Student: How can an antibody grip a site that mixes acidic side chains, small polar groups and hydrophobic patches? The target is an autophagy-related protein from a viral metagenome.

Target: MFSRSKSSKSSSASMTKEFKERVPLEERKQQSKNILTKYPTSVPIYIDSSSMSKVIDKPKFVIPDGFTIGQLMISIRMRMKMNPATALFIFIDNHLIPVTKVISSMYESHKDEDGFMYICCSEENTFG

Starting Fv: VH: QVQLKQSDAELVKPGASVKISCKASGYTLTSRGIHWVKQKPEQGLDWIGYIISKFDVIKYNEKFKDKVTLTADKSSSTASMHLNSLTSEDSAVYFCKRYIDVNDYWGQGTTLTVSS VL: DILMTQSHKFMSTSVGDRVSITCKASQDINVYLAWYQQKPGRSPKVLIYSATNRHTGVPDRFTGSGSGTDFTLTISNVQSEDLTDYFCQQTHVYPVTFGVGTKLELK

The predicted pose of the binder on its target:
């Protein structure tokens, strides 16, 4: 039996698109700058959970720059209170990222012009 | 490769001022900064402050705010620390360090000796 | 300011032994703790960052553990080149603060 098809909302609004449309670039730059100047070893990350069954209330994360993607995934699971049986996948620029990658090694090359590194989360590979 | 090369050791008289420089190579403007640390024998390490030239932001440890002035020259990728009104308590090894994630680089250190 | 306390200024050990160096923060610093090694006349070298993550090129005999306020650097199978100074650094909030260090000496 086929499950019901997912609604065609991939082109509607994502959390990232909504944030960038609502908050001007210069204000987003100031927000990331405030994080980078306030915290000694942290980087500003934006978690787009729009593909998840539950949306994160506070998508802006201040994450230790020495964390691996695996360590970040643990943090996301805890904040979203995810079921241990549910798979979590992490994407940057539509590429699945290995769990062993260190966030700081990716930040300078993958950060947006506004200074946030945008990370998309998926519970299932439903669009993959 | 990132390298931080500091200026040579200094011997100065009390009351004078000194400039210690730190040139970064293999590294240009980032959203991170150059930090400065003081190390005296048997007293451990003190964080002095940072300068992020990309943002024109400087932050000082309160205990050094009246002693130290941090500057940076973007064109030469050089950060400098100016110490004023020197006393024997300023005699120490001063390090610049790059605040970078997993590539935490320290300069070689600059020994400052304040002697009458 | 967050006070970082290393309870032992000196620790004696033998080559091949296992030793643990402790660092205590005066308040919760989560995992924002680094361990440094410093040899005489040299710049500090980071061993562990984010409390438990080994820096590139650091031998796996160096292990960091803890979170919150209590942190430990464990050196298994101590080598002669490990007989030097170790200090912790918190990077949770400014001002960044350091432990005064622990010197490993030959027993």
């Amino acid at each position: 039996m086929f499950s019901r098809s997912k609604s065609s909302k991939s082109s509607s609004a994502s959390m990232t698109k909504e944030f960038k449309e609502r908050v001007p670039l210069e204000e987003r730059k100031q927000q990331s700058k405030n994080i980078l100047t306030k915290y000694p070893t942290s980087v500003p990350i934006y978690i787009d959970s729009s593909s998840m069954s539950k949306v994160i209330d506070k998508p802006k994360f201040v994450i230790p720059d020495g964390f691996t993607i695996g360590q970040l995934m643990i943090s996301i699971r805890m904040r979203m209170k995810m079921n241990p049986a549910t798979a979590l996948f992490i994407f940057i620029d539509n590429h699945l990222i290995p769990v062993t990658k260190v966030i700081s090694s990716m930040y300078e090359s993958h950060k947006d012009e506004d200074g946030f590194m945008y990370i998309c989360c998926s519970e299932e590979n439903t669009f993959g | 490769q990132v390298q931080l090369k500091q200026s040579d050791a200094e011997l100065v008289k009390p009351g004078a001022s000194v400039k210690i420089s730190c040139k970064a190579s293999g590294y240009t403007l980032t959203s991170r900064g150059i930090h400065w640390v003081k190390q005296k024998p048997e007293q451990g390490l003190d964080w002095i402050g940072y300068i992020i030239s990309k943002f024109d932001v400087i932050k000082y440890n309160e205990k050094f705010k009246d002693k130290v002035t941090l500057t940076a020259d973007k064109s030469s990728s050089t950060a400098s620390m100016h110490l004023n009104s020197l006393t024997s308590e300023d005699s120490a090894v001063y390090f610049c360090k790059r605040y970078i994630d997993v590539n935490d680089y320290w300069g070689q250190g600059t020994t400052l000796t304040v002697s009458s | 300011d967050i006070l970082m306390t290393q309870s032992h200024k000196f620790m004696s050990t033998s080559v091949g032994d296992r030793v643990s160096i402790t660092c205590k923060a005066s308040q919760d610093i989560n995992v924002y703790l680094a361990w440094y090694q410093q040899k005489p006349g040299r710049s500090p070298k980071v061993l562990i960052y984010s409390a438990t993550n080994r820096h590139t090129g650091v031998p796996d005999r160096f292990t960091g553990s803890g979170s919150g306020t209590d942190f430990t650097l464990t050196i298994s199978n101590v080598q002669s080149e490990d007989l030097t100074d170790y200090f912790c650094q918190q990077t949770h909030v400014y001002p960044v603060t350091f432990g005064v260090g622990t010197k490993l000496e030959l027993k």

Tutor: It must cover those patches while compensating polar groups for the water they lose. Every structure and binding change here is computed rather than measured. Numbering runs sequentially along each chain.

Student: Heavy-chain Tyr99 has no steady target contact. Is p.Tyr99Arg worse at binding than the start?

Tutor: No, it is predicted to be better, and becomes the current lead. This CDR-H3 arginine rests against target Thr41 and forms a salt bridge with Asp65, which probably explains the gain.

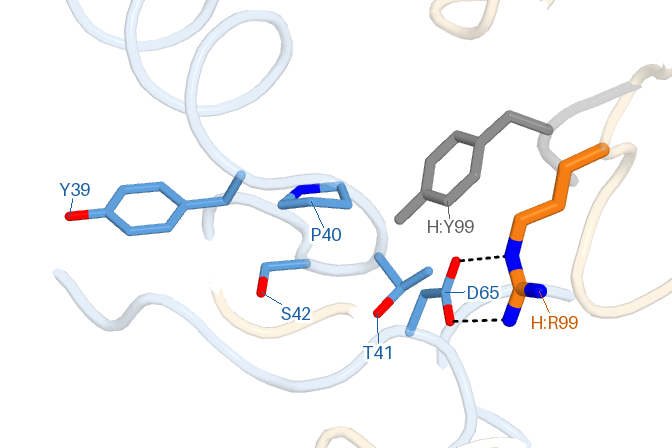
Heavy-chain p.Tyr99Arg near target Thr41 and Asp65, with the old side chain gray, the new orange and target residues blue. Here and below, any dashes link polar atoms that lie close in one sampled model; the text counts only contacts that most of the models share.

Student: Heavy-chain Lys54 sits near the like-charged target Lys111, and light-chain Tyr94 touches target Lys38 and Pro40. Does p.Lys54Arg with p.Tyr94Trp sacrifice binding strength?

Tutor: Yes, predicted strength falls sharply. The antibody docks differently, with Arg54 at target Phe91, Asp93 and Asn94, and Trp94 grazing target Ala85. Neither substitution can be blamed alone.

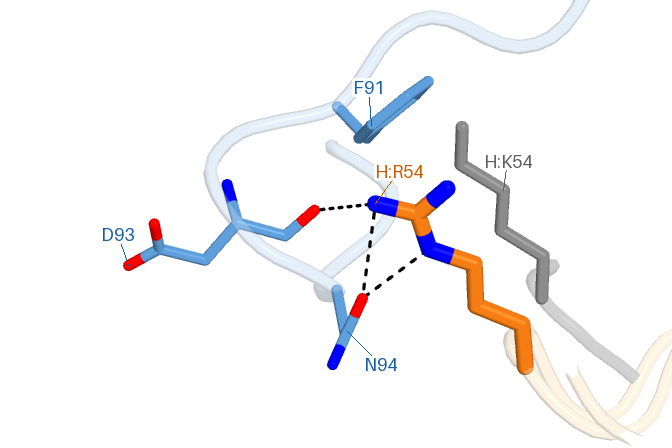
Heavy-chain p.Lys54Arg near target Phe91, Asp93 and Asn94, with the old binder overlaid on the new pose.

Student: Heavy-chain Arg99 pairs with target Asp65. Is p.Arg99Asp a gain, a loss or neutral?

Tutor: A large predicted loss, with no reliable docking. Aspartate probably replaces attraction to target Asp65 with repulsion.

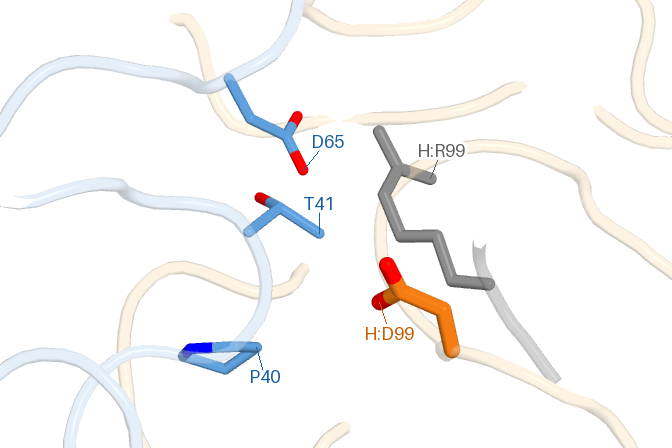
Heavy-chain p.Arg99Asp overlaid on the earlier pose, near target Thr41 and Asp65.

Student: Heavy-chain Arg32, in CDR-H1, hydrogen-bonds to the target backbone at Pro40 and Ser42 and pairs with Asp65. How would p.Arg32Gly change the interaction?

Tutor: It is expected to weaken it greatly. No convincing complex emerges, presumably because glycine offers neither the charge nor the side-chain hydrogen bonds.

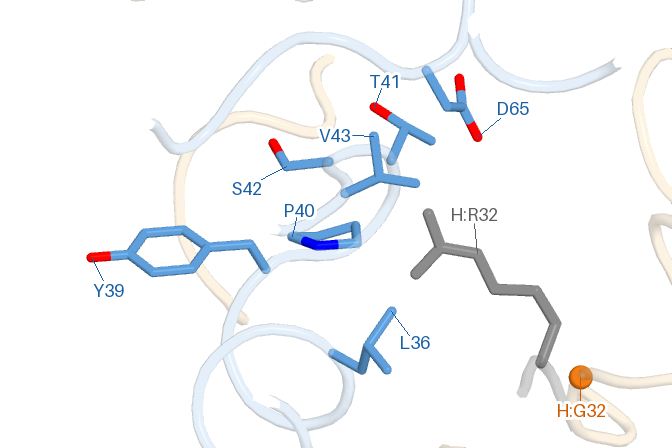
Heavy-chain p.Arg32Gly on the earlier pose, near target Pro40, Ser42 and Asp65.

Student: Both arginines engage target Asp65, while light-chain framework Tyr49 touches target Gly66. Do heavy-chain p.Arg32Asp and p.Arg99Leu with light-chain p.Tyr49Glu tighten binding?

Tutor: No, modelled binding is far weaker and the placement uncertain. Removing two positive charges and adding two negative ones probably suits this acidic spot poorly.

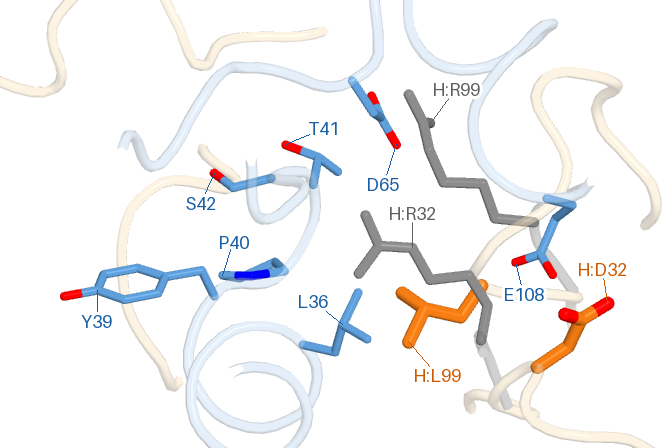
Heavy-chain p.Arg32Asp and p.Arg99Leu on the earlier pose, near target Thr41 and Asp65.

Student: Light-chain Tyr49, Ser50 and Tyr94 touch target Gly66, Phe67 and the Lys38/Pro40 pair, respectively. Does combining p.Tyr49Ala, p.Ser50Val and p.Tyr94Arg outperform the current lead?

Tutor: No, it is predicted to underperform badly, without a settled orientation. Losing two aromatic rings may cost packing, and target Lys38 may repel the arginine.

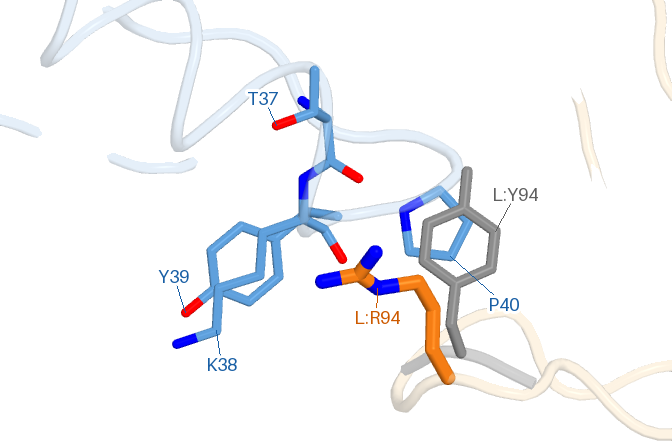
Light-chain p.Tyr94Arg on the earlier pose, near target Lys38 and Pro40.

Student: Heavy-chain Val102 only brushes target Asp65, Gly66, Val102 and Ser104. Is p.Val102Arg worse at binding?

Tutor: Yes, far worse in the prediction, which yields no dependable contacts. Arginine may be too bulky here, despite the nearby acid.

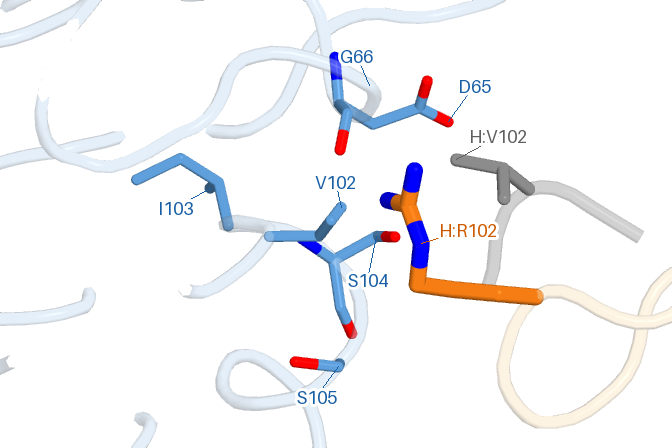
Heavy-chain p.Val102Arg on the earlier pose, near target Asp65, Val102 and Ser104.

Student: Heavy-chain Arg32 pairs with target Asp65, heavy-chain Val57 touches target Thr37, and light-chain Tyr49 meets target Gly66. Do p.Arg32Tyr, p.Val57Leu and p.Tyr49Phe together sacrifice strength?

Tutor: Yes, much of the computed strength goes, along with any clear docking. Losing arginine is a plausible cause, given the glycine variant, though the other substitutions may contribute.

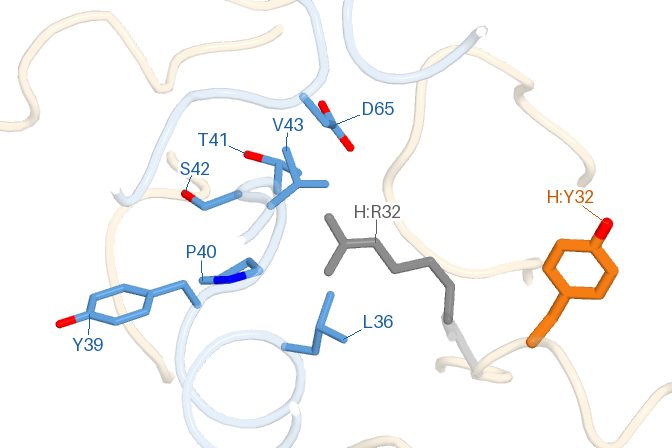
Heavy-chain p.Arg32Tyr on the earlier pose, near target Pro40, Ser42 and Asp65.

Student: Heavy-chain Thr30 grazes target Glu108, and heavy-chain Arg99 contacts target Thr41 and Asp65. Is p.Thr30His with p.Arg99Lys a gain, a loss or neutral?

Tutor: A predicted gain, and both enter the current lead. His30 lies against target Glu108, and Lys99 keeps arginine's contacts, although heavy-chain Arg32 loses its salt bridge. Fuller contact with Glu108 may help, but neither substitution is isolated.

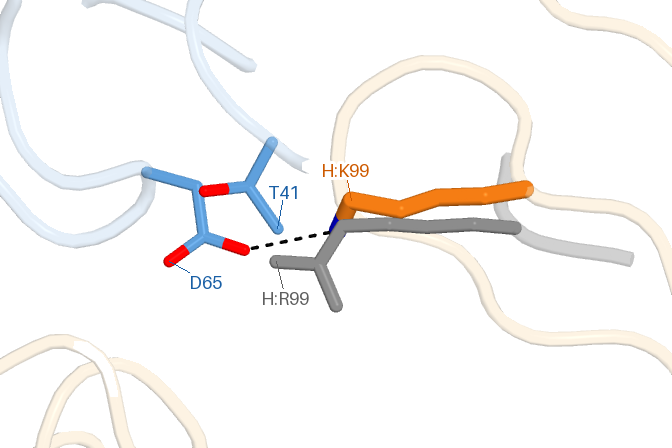
Heavy-chain p.Arg99Lys near target Thr41 and Asp65.

Student: In the heavy chain, Leu29 has no steady contact, Ser31 touches target Leu36 and hydrogen-bonds to target Glu108, and Lys99 pairs with target Asp65. How would p.Leu29Ser, p.Ser31His and p.Lys99Tyr change the interaction?

Tutor: They are predicted to weaken it severely, leaving the geometry unresolved. The lysine salt bridge cannot survive, and removing leucine might unsettle CDR-H1.

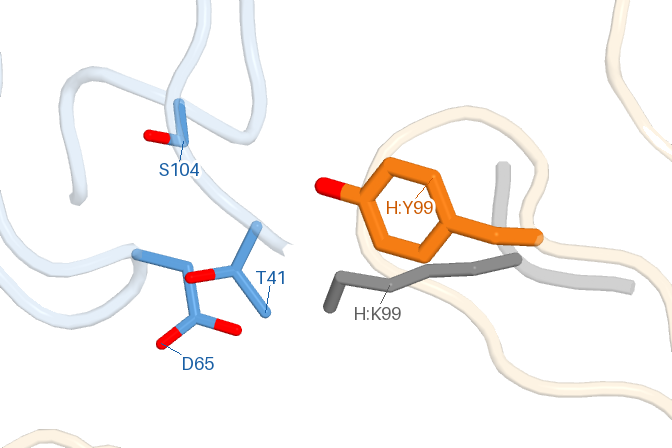
Heavy-chain p.Lys99Tyr on the earlier pose, near target Thr41 and Asp65.

Student: Besides that lysine's bridge, heavy-chain Asp101 contacts target Ser104, Ser105 and Glu108, and light-chain Tyr32 covers target Pro64. Do heavy-chain p.Lys99Tyr and p.Asp101Asn with light-chain p.Tyr32Lys tighten binding?

Tutor: No, expected binding is much weaker, with no trustworthy arrangement. Losing the bridge and the ring against proline may outweigh any eased repulsion near target Glu108.

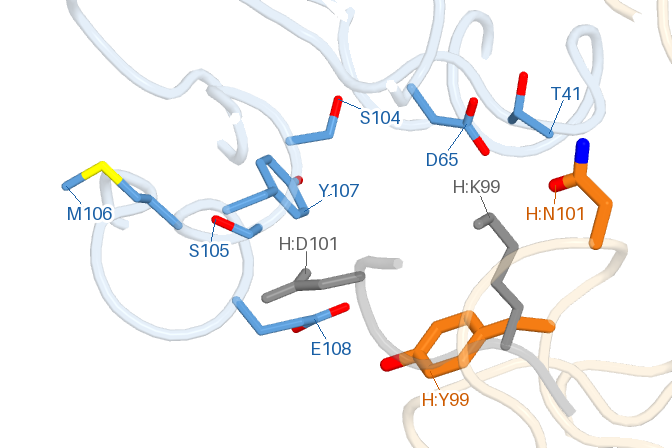
Heavy-chain p.Asp101Asn and p.Lys99Tyr on the earlier pose, near target Asp65, Ser104 and Glu108.

Student: Does heavy-chain p.Lys99Tyr alone, replacing the lysine against target Thr41 and Asp65, outperform the current lead?

Tutor: No, its modelled binding falls far short. Tyr99 merely skims target Pro40. Heavy-chain Arg32 regains its bridge to target Asp65, but apparently cannot compensate.

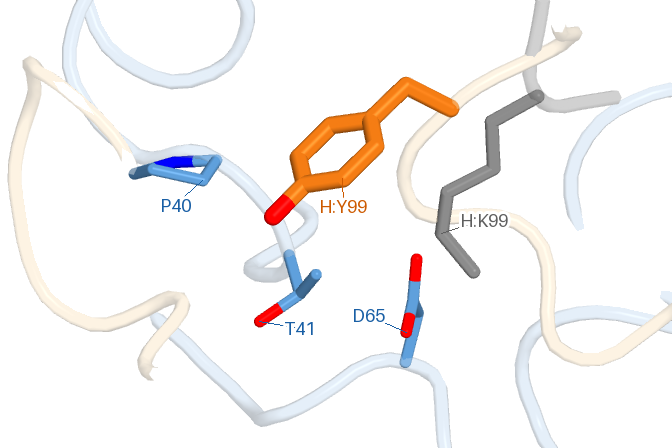
Heavy-chain p.Lys99Tyr near target Pro40, Thr41 and Asp65.

Student: Heavy-chain Ser31 contacts target Leu36 and Glu108, heavy-chain Tyr50 hydrogen-bonds to target Thr37's backbone, and heavy-chain Lys99 pairs with target Asp65. Is the variant with p.Ser31Tyr, p.Tyr50Leu and p.Lys99Tyr worse at binding?

Tutor: No, it is predicted to be better, and becomes the current lead. Tyr31 spreads across target Leu36, Tyr107 and Glu108, hydrogen-bonding to the last. Leu50 makes no steady contact. Tyr99 now nestles against target Thr41 and hydrogen-bonds to Asp65, which heavy-chain Arg32 again bridges. Perhaps Tyr31 adds packing while the smaller Leu50 lets Tyr99 settle, but their contributions cannot be separated.

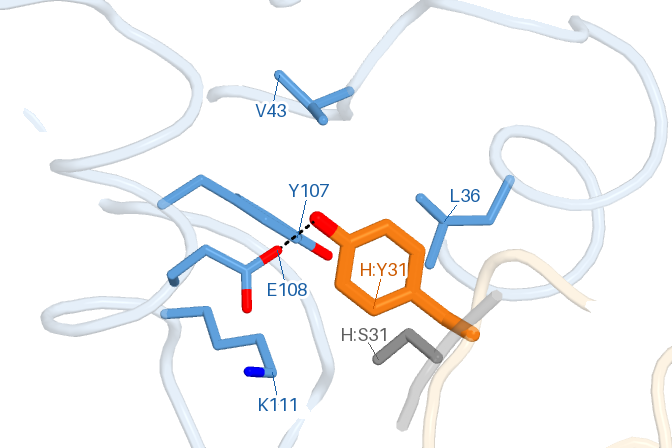
Heavy-chain p.Ser31Tyr near target Leu36, Tyr107 and Glu108.

Student: Heavy-chain Tyr99 hydrogen-bonds to target Asp65, and light-chain Thr91 touches target Pro40 and hydrogen-bonds to Thr41. Does p.Tyr99Asp with p.Thr91Arg sacrifice strength?

Tutor: Yes, predicted strength drops steeply. Asp99 has no steady contact, and Arg91 touches target Thr41 without the hydrogen bond. Charge repulsion and lost hydrogen bonds are likely reasons.

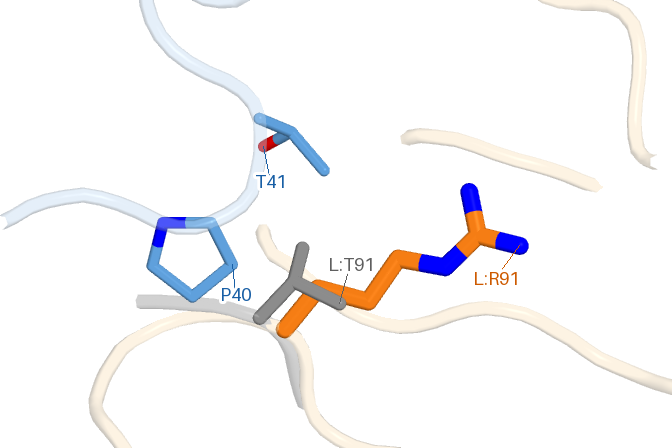
Light-chain p.Thr91Arg near target Pro40 and Thr41.

Student: Which design comes out best overall?

Tutor: The one carrying heavy-chain p.Thr30His, p.Ser31Tyr and p.Tyr50Leu, with position 99 back at tyrosine. Its interface is confidently modelled, and its predicted binding is far better than the start's.

Final Fv: VH: QVQLKQSDAELVKPGASVKISCKASGYTLHYRGIHWVKQKPEQGLDWIGLIISKFDVIKYNEKFKDKVTLTADKSSSTASMHLNSLTSEDSAVYFCKRYIDVNDYWGQGTTLTVSS VL: DILMTQSHKFMSTSVGDRVSITCKASQDINVYLAWYQQKPGRSPKVLIYSATNRHTGVPDRFTGSGSGTDFTLTISNVQSEDLTDYFCQQTHVYPVTFGVGTKLELK

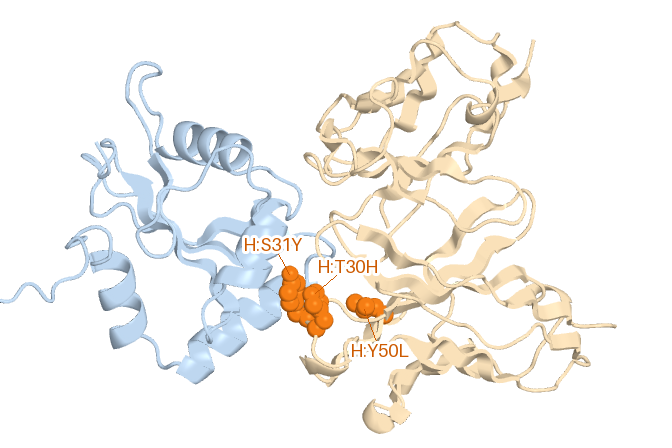
The final complex, target pale blue and binder pale orange, with side chains that differ from the start as orange spheres.

Student: What does this target want from a binder?

Tutor: The predictions favor well-placed hydrogen-bond donors around target Asp65 and Glu108. They favor arginine at heavy-chain 32, reaching both Asp65 and the target backbone. Heavy-chain 99 suits arginine or lysine, with tyrosine coming out ahead only alongside Tyr31 and Leu50. Heavy-chain His30 and Tyr31 supply the partners for target Glu108.

Around these, the best model keeps aromatic packing from heavy-chain Phe55 on target Leu36, light-chain Tyr32 on target Pro64 and light-chain Tyr94 on target Pro40, plus light-chain Thr91's hydrogen bond, though none is tested alone. The predictions disfavor replacing heavy-chain Arg32, placing aspartate at heavy-chain 99, or putting arginine at heavy-chain 102.